The target is an XkdX family protein, with the sequence: MDVANIIKKLYLTDKENNTPDFDTIKRYYEKNCYTKEDVFFYTEENCITEEQYKEITGEEFLSS

The starting nanobody, numbered straight along its chain rather than by an antibody scheme, is: QVQLVESVGGLVQPGDSLRLSCAASGPTNIPLGMAWFRQVPGKEREFVSHILGRRRINYADSVEGRFTISRDSAKRTVYLQMNTLAPEDTAAYYCAATFGIPKDPPYEDAYDSWGQGTLVTVSS

Here is the predicted structure of the unmutated complex.
């Protein structure tokens, strides 16, 4: 797969059918658009890691 | 882009039940959330229900207790079980999908993909 096709695939995925990335989730949390519960949801759905959850919220990810 | 296909609606009597389904198809991603909206001709489209992930659910006040949303994420399908139907439930029902959390009612702007709609008629 050449680089042009990789870039096109990433661009289309990123624009139309992607979950938000870490930077977007962090930004929305910092702007009070997302709550800790929303960030927790994205962590449960594997959109971000538990380490990224902690970086955003300052709290450990504790799943029951 | 995700494509959404609703089941056939129907004509029913007051007090009847009806189950709608909506299948999401597409090459790569399962939607994080799926929803039902409805529209009576001449009125604004209104939120009915959505399910995010497998368990995060909201209902419009007008349908809570009568309608149940559920999802089979392995098959990319959302269902709407509509019980105790009344004439005011007559509308075109639309399936919608999102890849982020909808924050505030009416939620419509958060949904990126839409079905063509299916008509549910409850006789008066």
């Amino acid at each position: 797969m050449d680089v042009a096709n990789i870039i096109k695939k990433l661009y289309l995925t990123d624009k139309e059918n992607n979950t938000p990335d870490f930077d977007t989730i962090k930004r929305y949390y910092e702007k009070n658009c997302y709550t800790k519960e929303d960030v927790f949801f994205y962590t449960e759905e594997n959109c971000i890691t538990e380490e990224q959850y902690k970086e955003i919220t300052g709290e450990e990810f504790l799943s029951s | 882009q995700v494509q959404l296909v609703e089941s056939v609606g129907g004509l029913v009597q007051p007090g009847d039940s009806l189950r709608l389904s909506c299948a999401a198809s597409g090459p790569t991603n399962i939607p994080l959330g799926m929803a039902w909206f409805r529209q009576v001709p001449g009125k604004e489209r209104e939120f009915v229900s959505h399910i995010l992930g497998r368990r995060r659910i909201n209902y419009a006040d007008s349908v809570e207790g009568r309608f149940t949303i559920s999802r089979d994420s392995a098959k990319r399908t959302v269902y709407l079980q509509m019980n105790t139907l009344a004439p005011e439930d007559t509308a075109a029902y639309y399936c919608a999908a999102t890849f982020g959390i909808p924050k505030d009612p009416p939620y419509e702007d958060a949904y990126d993909s839409w079905g063509q709609g299916t008509l549910v008629t409850v006789s008066s």

Every structure and binding outcome here is computed, and none has been measured.

The first mutant, L52R in the binder's CDR2, is predicted to be damaging. The starting design has no reliable placement on the target, and exchanging a greasy leucine for a long, positively charged arginine does not give it one. There are no contacts to interpret, and the starting design remains the running best.

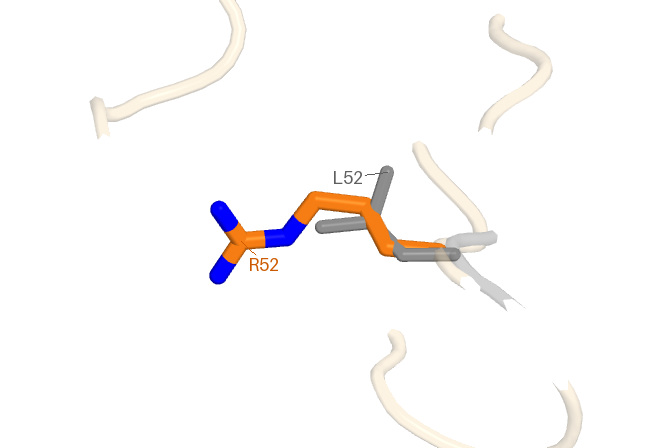
L52R, with the old binder laid onto the new pose and no target residue near enough to draw; close-ups show the old side chain in gray, the new one in orange and target residues in blue. The close-ups each come from a single predicted structure, whose polar contacts are dashed; a bond that most other predictions lack is treated as absent in the text.

With L32I in CDR1, computed binding goes down. Isoleucine keeps the size and hydrophobic character of leucine but moves the branch next to the backbone. The complex is uncertain with either residue, so I cannot tie the loss to a contact.

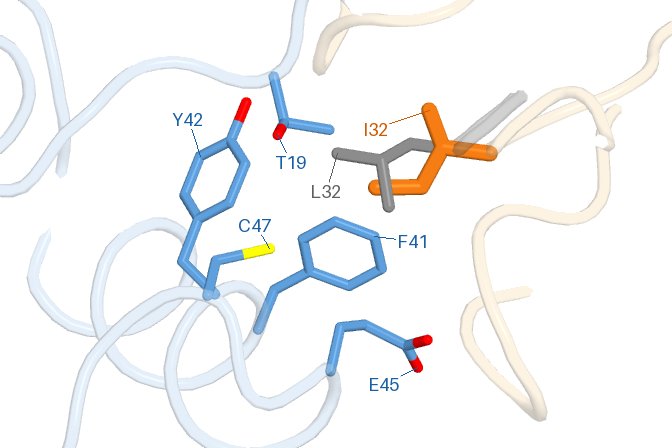
L32I, shown with target residues T19, F41, Y42, E45 and C47.

F99P, in CDR3, underperforms the starting design in silico. Proline removes both an aromatic ring and the backbone NH, and it restricts how the loop can bend. Any of these might matter, but the binder still has no settled position in which to judge them.

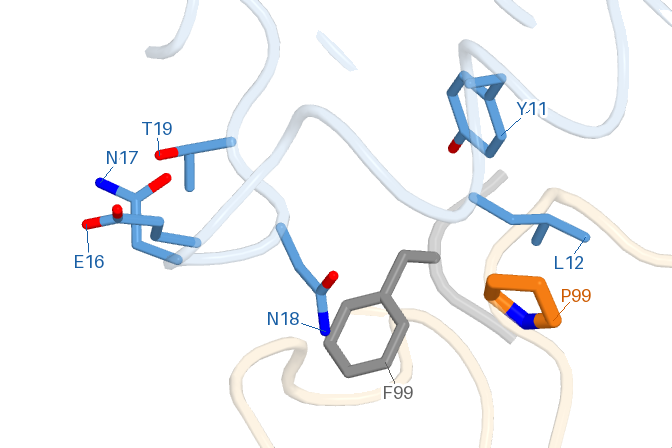
F99P, shown with target residues Y11, L12, E16, N17, N18 and T19.

Two residues along the same loop, I101W gives weaker predicted binding. Tryptophan offers much more hydrophobic surface than isoleucine and needs more room for it. The extra surface does not lead to a dependable docking arrangement.

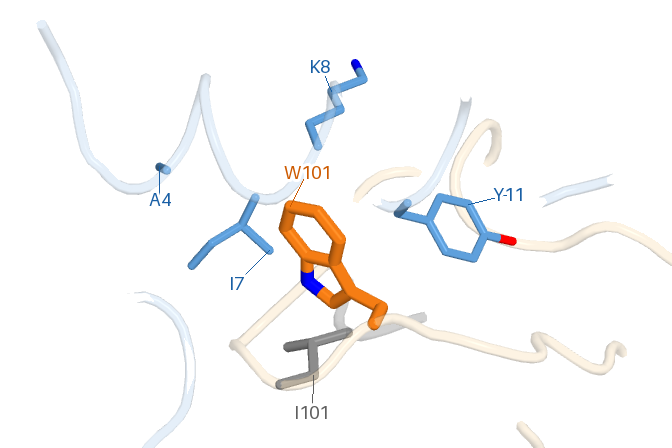
I101W, with the old binder laid onto the new pose, near target residues A4, I7, K8 and Y11.

N29L in CDR1 is predicted to be damaging. It trades an amide that can give and accept hydrogen bonds for a hydrocarbon of similar size. Neither version is placed with any certainty, so the reason stays open.

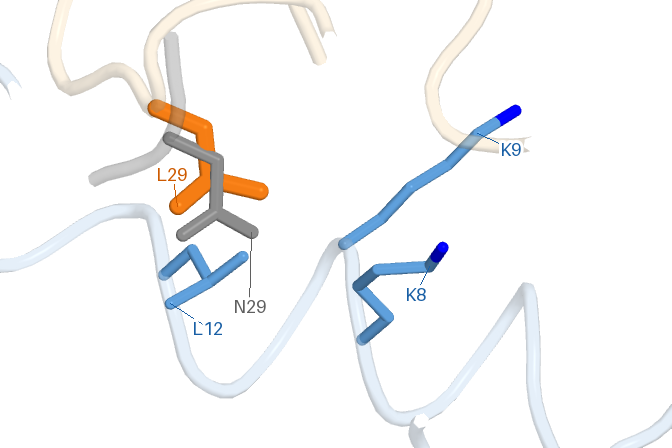
N29L, with the old binder laid onto the new pose, near target residues K8, K9 and L12.

For G53R in CDR2, computed binding goes down. Glycine allows backbone angles that other residues find costly, and arginine takes away that freedom while adding bulk and charge. How the binder meets the target remains unresolved.

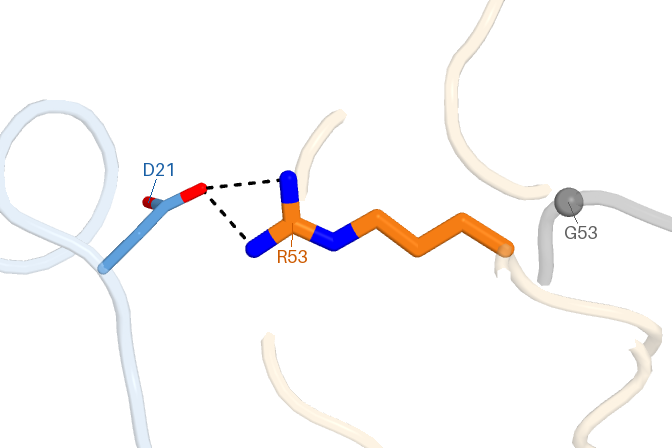
G53R, with the old binder laid onto the new pose, near target residue D21.

G53K puts lysine at the same position and also underperforms in silico, again without a trustworthy model of the complex. The two results suggest that a long basic side chain is unhelpful here, although they cannot separate the effect of the charge from the loss of glycine.

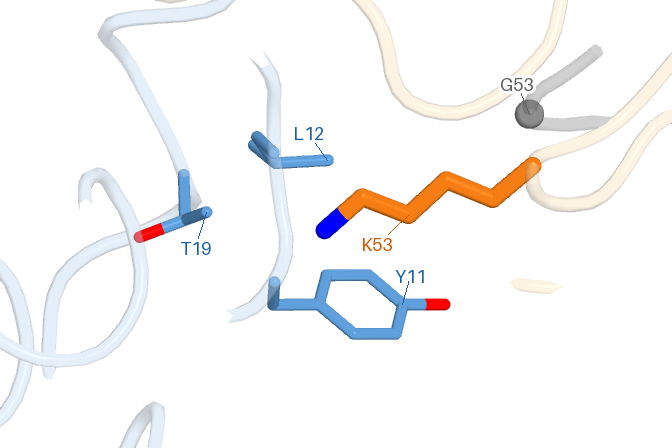
G53K, with the old binder laid onto the new pose, near target residues Y11, L12 and T19.

Back in CDR3, F99V makes predicted binding weaker. Valine keeps the backbone NH that proline lacks, so that group alone is apparently not enough. Both mutations remove the phenyl ring, which may be their shared cost, but the placement is too doubtful to confirm it.

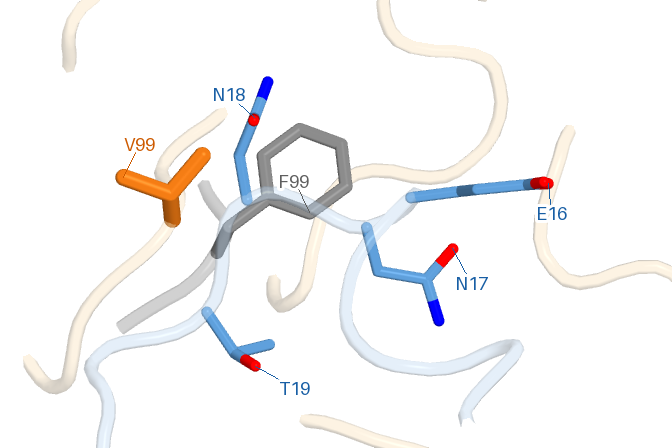
F99V, shown with target residues E16, N17, N18 and T19.

I101A is predicted to be damaging. It cuts the side chain back to a methyl group, and the binder still finds no definite site. With both a larger and a smaller residue falling short, the size and shape of isoleucine may suit this position.

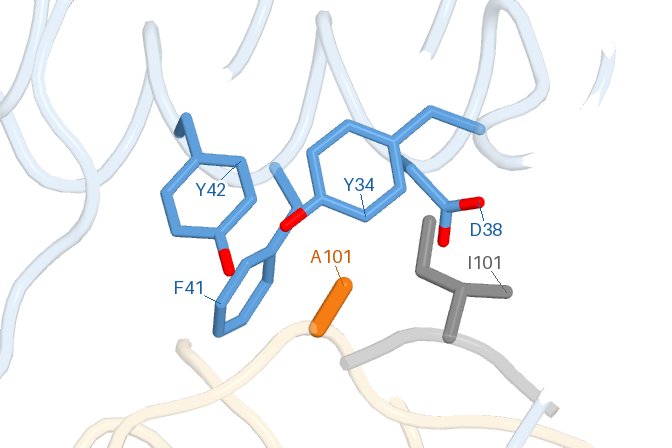
I101A, shown with target residues Y34, D38, F41 and Y42.

With L52W in CDR2, computed binding goes down. A large aromatic ring does no more than arginine did to settle the binder on the target. None of the mutations so far is carried forward.

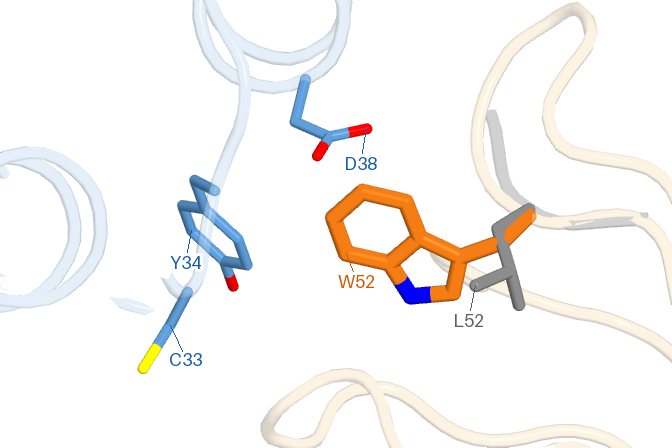
L52W, with the old binder laid onto the new pose, near target residues C33, Y34 and D38.

G100W, in CDR3, outperforms the starting design in silico, and the model now places the binder with confidence. Where glycine had no side chain to offer, W100 lies against the target's K15, P20, T24 and Y28 and hydrogen-bonds to the backbone of N18. An indole suits such a mixed surface, since its flat face can cover proline, tyrosine and the aliphatic stem of lysine while its NH can reach a carbonyl. It probably gives the loop an anchor it lacked. This mutant becomes the running best.

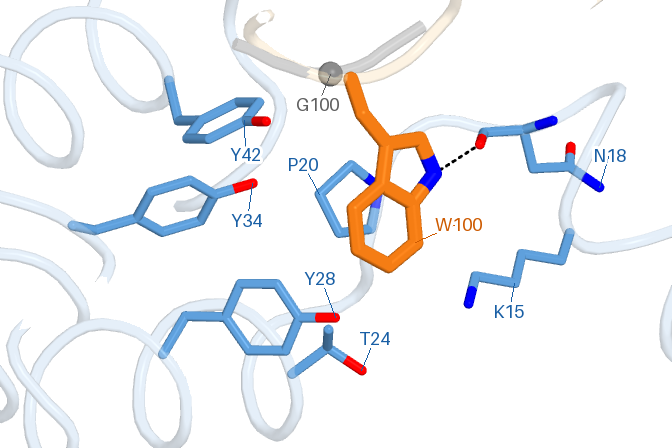
G100W, shown with target residues K15, N18, P20, T24, Y28, Y34 and Y42.

T28S in CDR1 is predicted to be tolerated, with about the same result as the running best. The binder's T28 rests against the target's N17, whereas serine, a methyl group smaller, only grazes it. That contact seems to contribute little, and threonine stays.

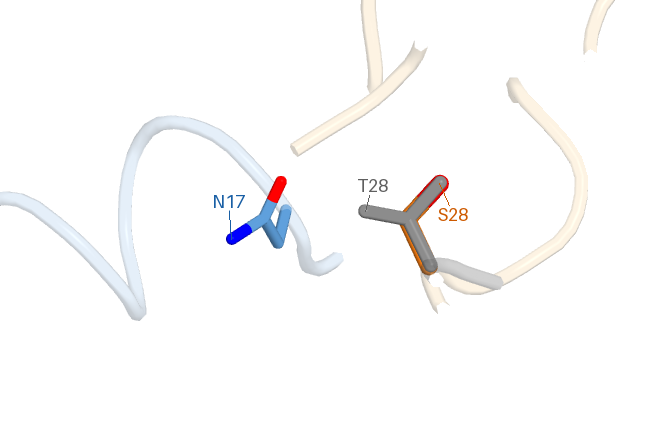
T28S, shown with target residue N17.

With L52Y, predicted binding is much weaker. In the running best, the binder's L52 sits against F41 on a target helix, and with tyrosine there the model can no longer place the binder reliably. Arginine, tryptophan and tyrosine are all larger and more polar than leucine, so my reading is that this position prefers a modest, purely hydrophobic side chain beside the phenyl ring. Leucine is kept.

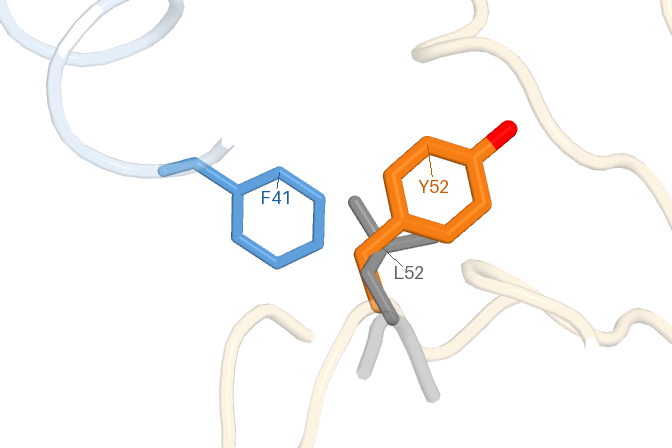
L52Y, shown with target residue F41.

The double mutant W100V and D112S, both in CDR3, is predicted to be advantageous. Valine gives up the tryptophan's contacts and settles against L10, Y11 and D14 on a target helix. The binder's D112 had no lasting contact, but S112 hydrogen-bonds with the target's D14, through both backbone and side-chain groups, and lies against D14 and K15. Elsewhere, the backbone of the binder's V2 gains a hydrogen bond to N17, and its L32 meets the target's T19 and C47, while its R56 comes off F41.

A small neutral hydroxyl should approach an aspartate more easily than another carboxylate can, and a compact valine may let the loop sit differently against the helix. Because the mutations arrive together, neither can be given the credit alone. Both enter the running best.

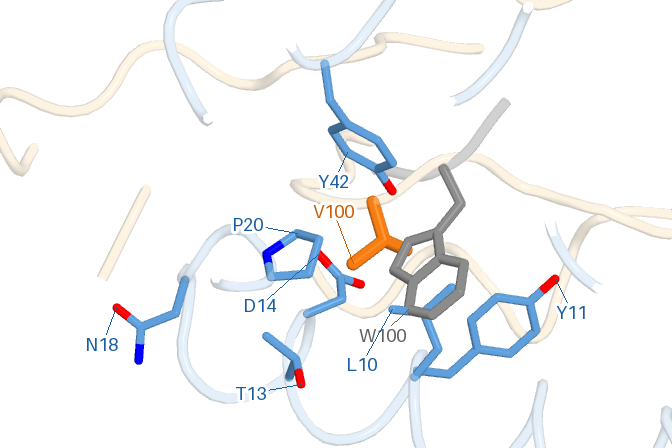
W100V, shown with target residues L10, Y11, T13, D14, N18, P20 and Y42.

For R56S in CDR2, computed binding goes down. The binder's R56 forms a salt bridge with the target's D38, and serine, short and uncharged, makes no persistent contact in its place. The binder's S112 also loses its packing against D14. The missing charge pair is the simplest explanation on so acidic a stretch of the target, and arginine is retained.

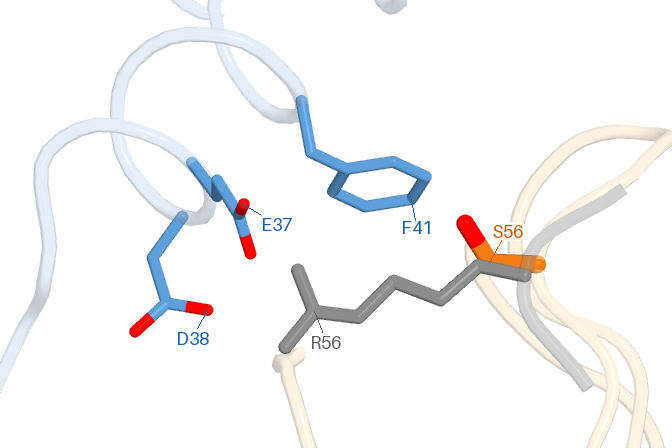
R56S, shown with target residues E37, D38 and F41.

A110Q, in CDR3, outperforms the running best in silico by a wide margin. Alanine was in contact with the target's Y11, while glutamine only brushes D14, so the residue's own contacts do not explain the gain. Other parts of the interface shift: the binder's N29 gains a hydrogen bond to the backbone of the target's N17, and its I101 reaches Y34. Meanwhile the binder's F99 leaves N18, and its K103 loses both a hydrogen bond to the backbone of C33 and its contact with Y34. I suspect an indirect effect on how CDR3 is seated. Q110 joins V100 and S112 in the running best.

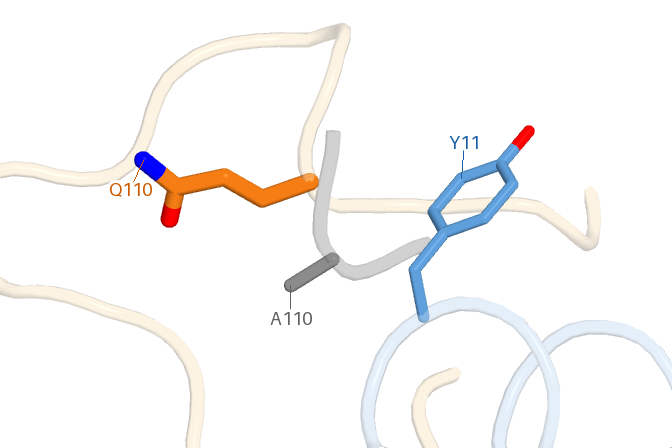
A110Q, shown with target residue Y11.

The pair F99Y and S112D, again in CDR3, makes predicted binding much weaker. The binder's F99 hydrogen-bonds through its backbone to the target's D14 and leans on N17. Tyrosine touches D14, N17 and N18 but lacks that bond. At position 112, the serine's hydrogen bonds to D14 and its contact with K15 disappear, leaving an aspartate that hardly reaches D14. The binder's V100 also comes away from L10 and D14, and its I101 from Y34.

Repulsion between the two aspartates is plausible, and it would fit the earlier lack of contact at D112. The added tyrosine hydroxyl could be disturbing the loop as well, and this mutant cannot divide the blame. Neither mutation is kept.

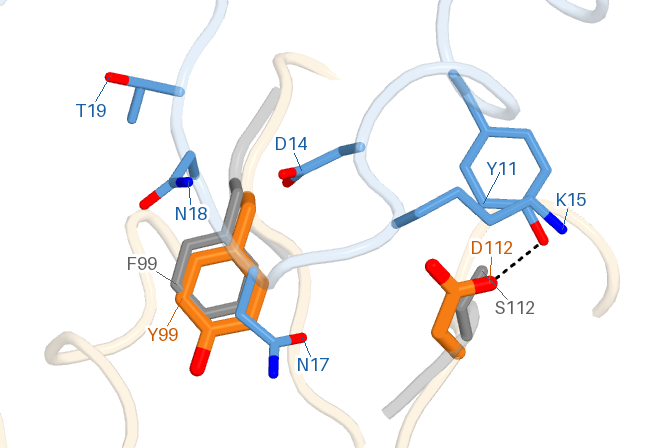
F99Y and S112D, shown with target residues Y11, D14, K15, N17, N18 and T19.

I101P is predicted to be severely damaging. The binder's I101 fits against the target's Y34, D38, F41 and Y42, and its backbone hydrogen-bonds to Y42. Proline keeps only the packing with F41 and Y42. The binder's R56 trades its salt bridge to D38 for contact with F41, and its S113 loses a hydrogen bond to N17, while its V100 picks up T13. Proline has less reach, no NH and a constrained backbone, which could account for both the local and the more distant losses. Together with the tryptophan and alanine results, this suggests that the aromatic patch favors a medium-sized aliphatic side chain on an ordinary backbone.

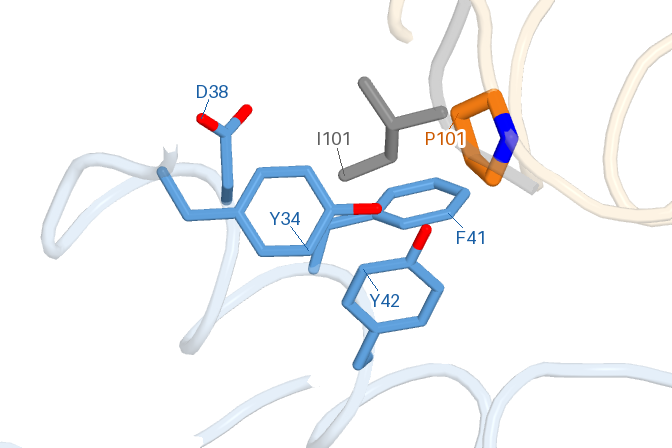
I101P, shown with target residues Y34, D38, F41 and Y42.

With F99N, computed binding goes down. Asparagine preserves the backbone hydrogen bond to the target's D14, replaces the ring's contact with N17 by a hydrogen bond, and touches T19. Locally that looks like a fair exchange, but the binder's V2 and S113 both lose their hydrogen bonds to N17, and V2 its packing there too. The new amide may be competing for N17, or the ring may have been supporting these neighbors. Phenylalanine stays.

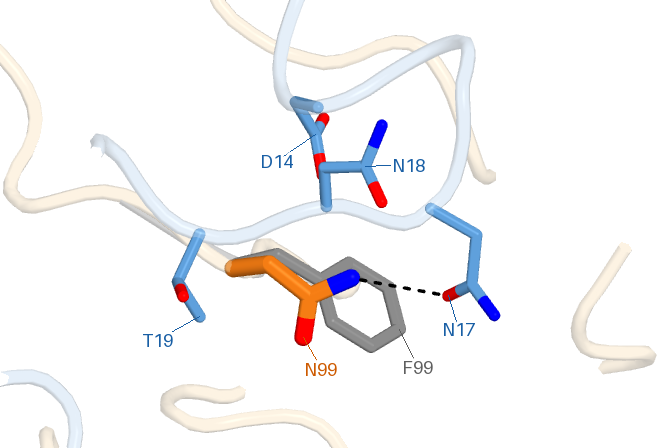
F99N, shown with target residues D14, N17, N18 and T19.

The best design overall is the one reached with A110Q, which carries G100V, A110Q and D112S relative to the start. Its predicted binding is much stronger than that of the starting design, and its interface is modelled with confidence. Its sequence is: QVQLVESVGGLVQPGDSLRLSCAASGPTNIPLGMAWFRQVPGKEREFVSHILGRRRINYADSVEGRFTISRDSAKRTVYLQMNTLAPEDTAAYYCAATFVIPKDPPYEDQYSSWGQGTLVTVSS

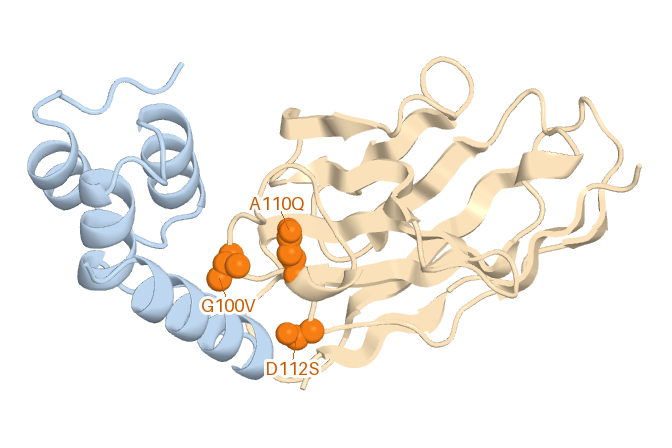
The whole final complex, with the target in pale blue, the binder in pale orange and the side chains that differ from the start as orange spheres.

On this target, the predictions favor hydrophobic cover for the aromatic patch formed by Y34, F41 and Y42. The binder's I101 meets all of it, L32 lies against F41 and Y42 as well as T19, E45 and C47, and L52 rests on F41. Medium-sized aliphatic residues suit these positions, and shape seems to matter, since even isoleucine at 32 fell short in the starting design. Beside the patch, basic side chains pair with the target's acids: R56 with D38, R55 with E44 and the framework's K75 with E45. Of these salt bridges, only the one from R56 was probed by mutation.

Around the target's D14 and N17, the predictions favor neutral hydrogen-bonding partners. The backbone of F99 and the small, polar S112 engage D14, while Q1, V2, N29 and S113 bond to N17. Position 99 does best as phenylalanine, and position 100 benefits from a hydrophobic side chain, with valine covering the target's L10, D14 and P20 in the best design. Glutamine is favored over alanine at 110, apparently for indirect reasons.

The computed results argue against larger residues at 52, long basic ones at 53, loss of the arginine at 56, proline at 99 or 101, and a much larger or smaller side chain at 101. An acid at 112, facing the target's D14, is probably best avoided too, although that position only ever changed alongside another.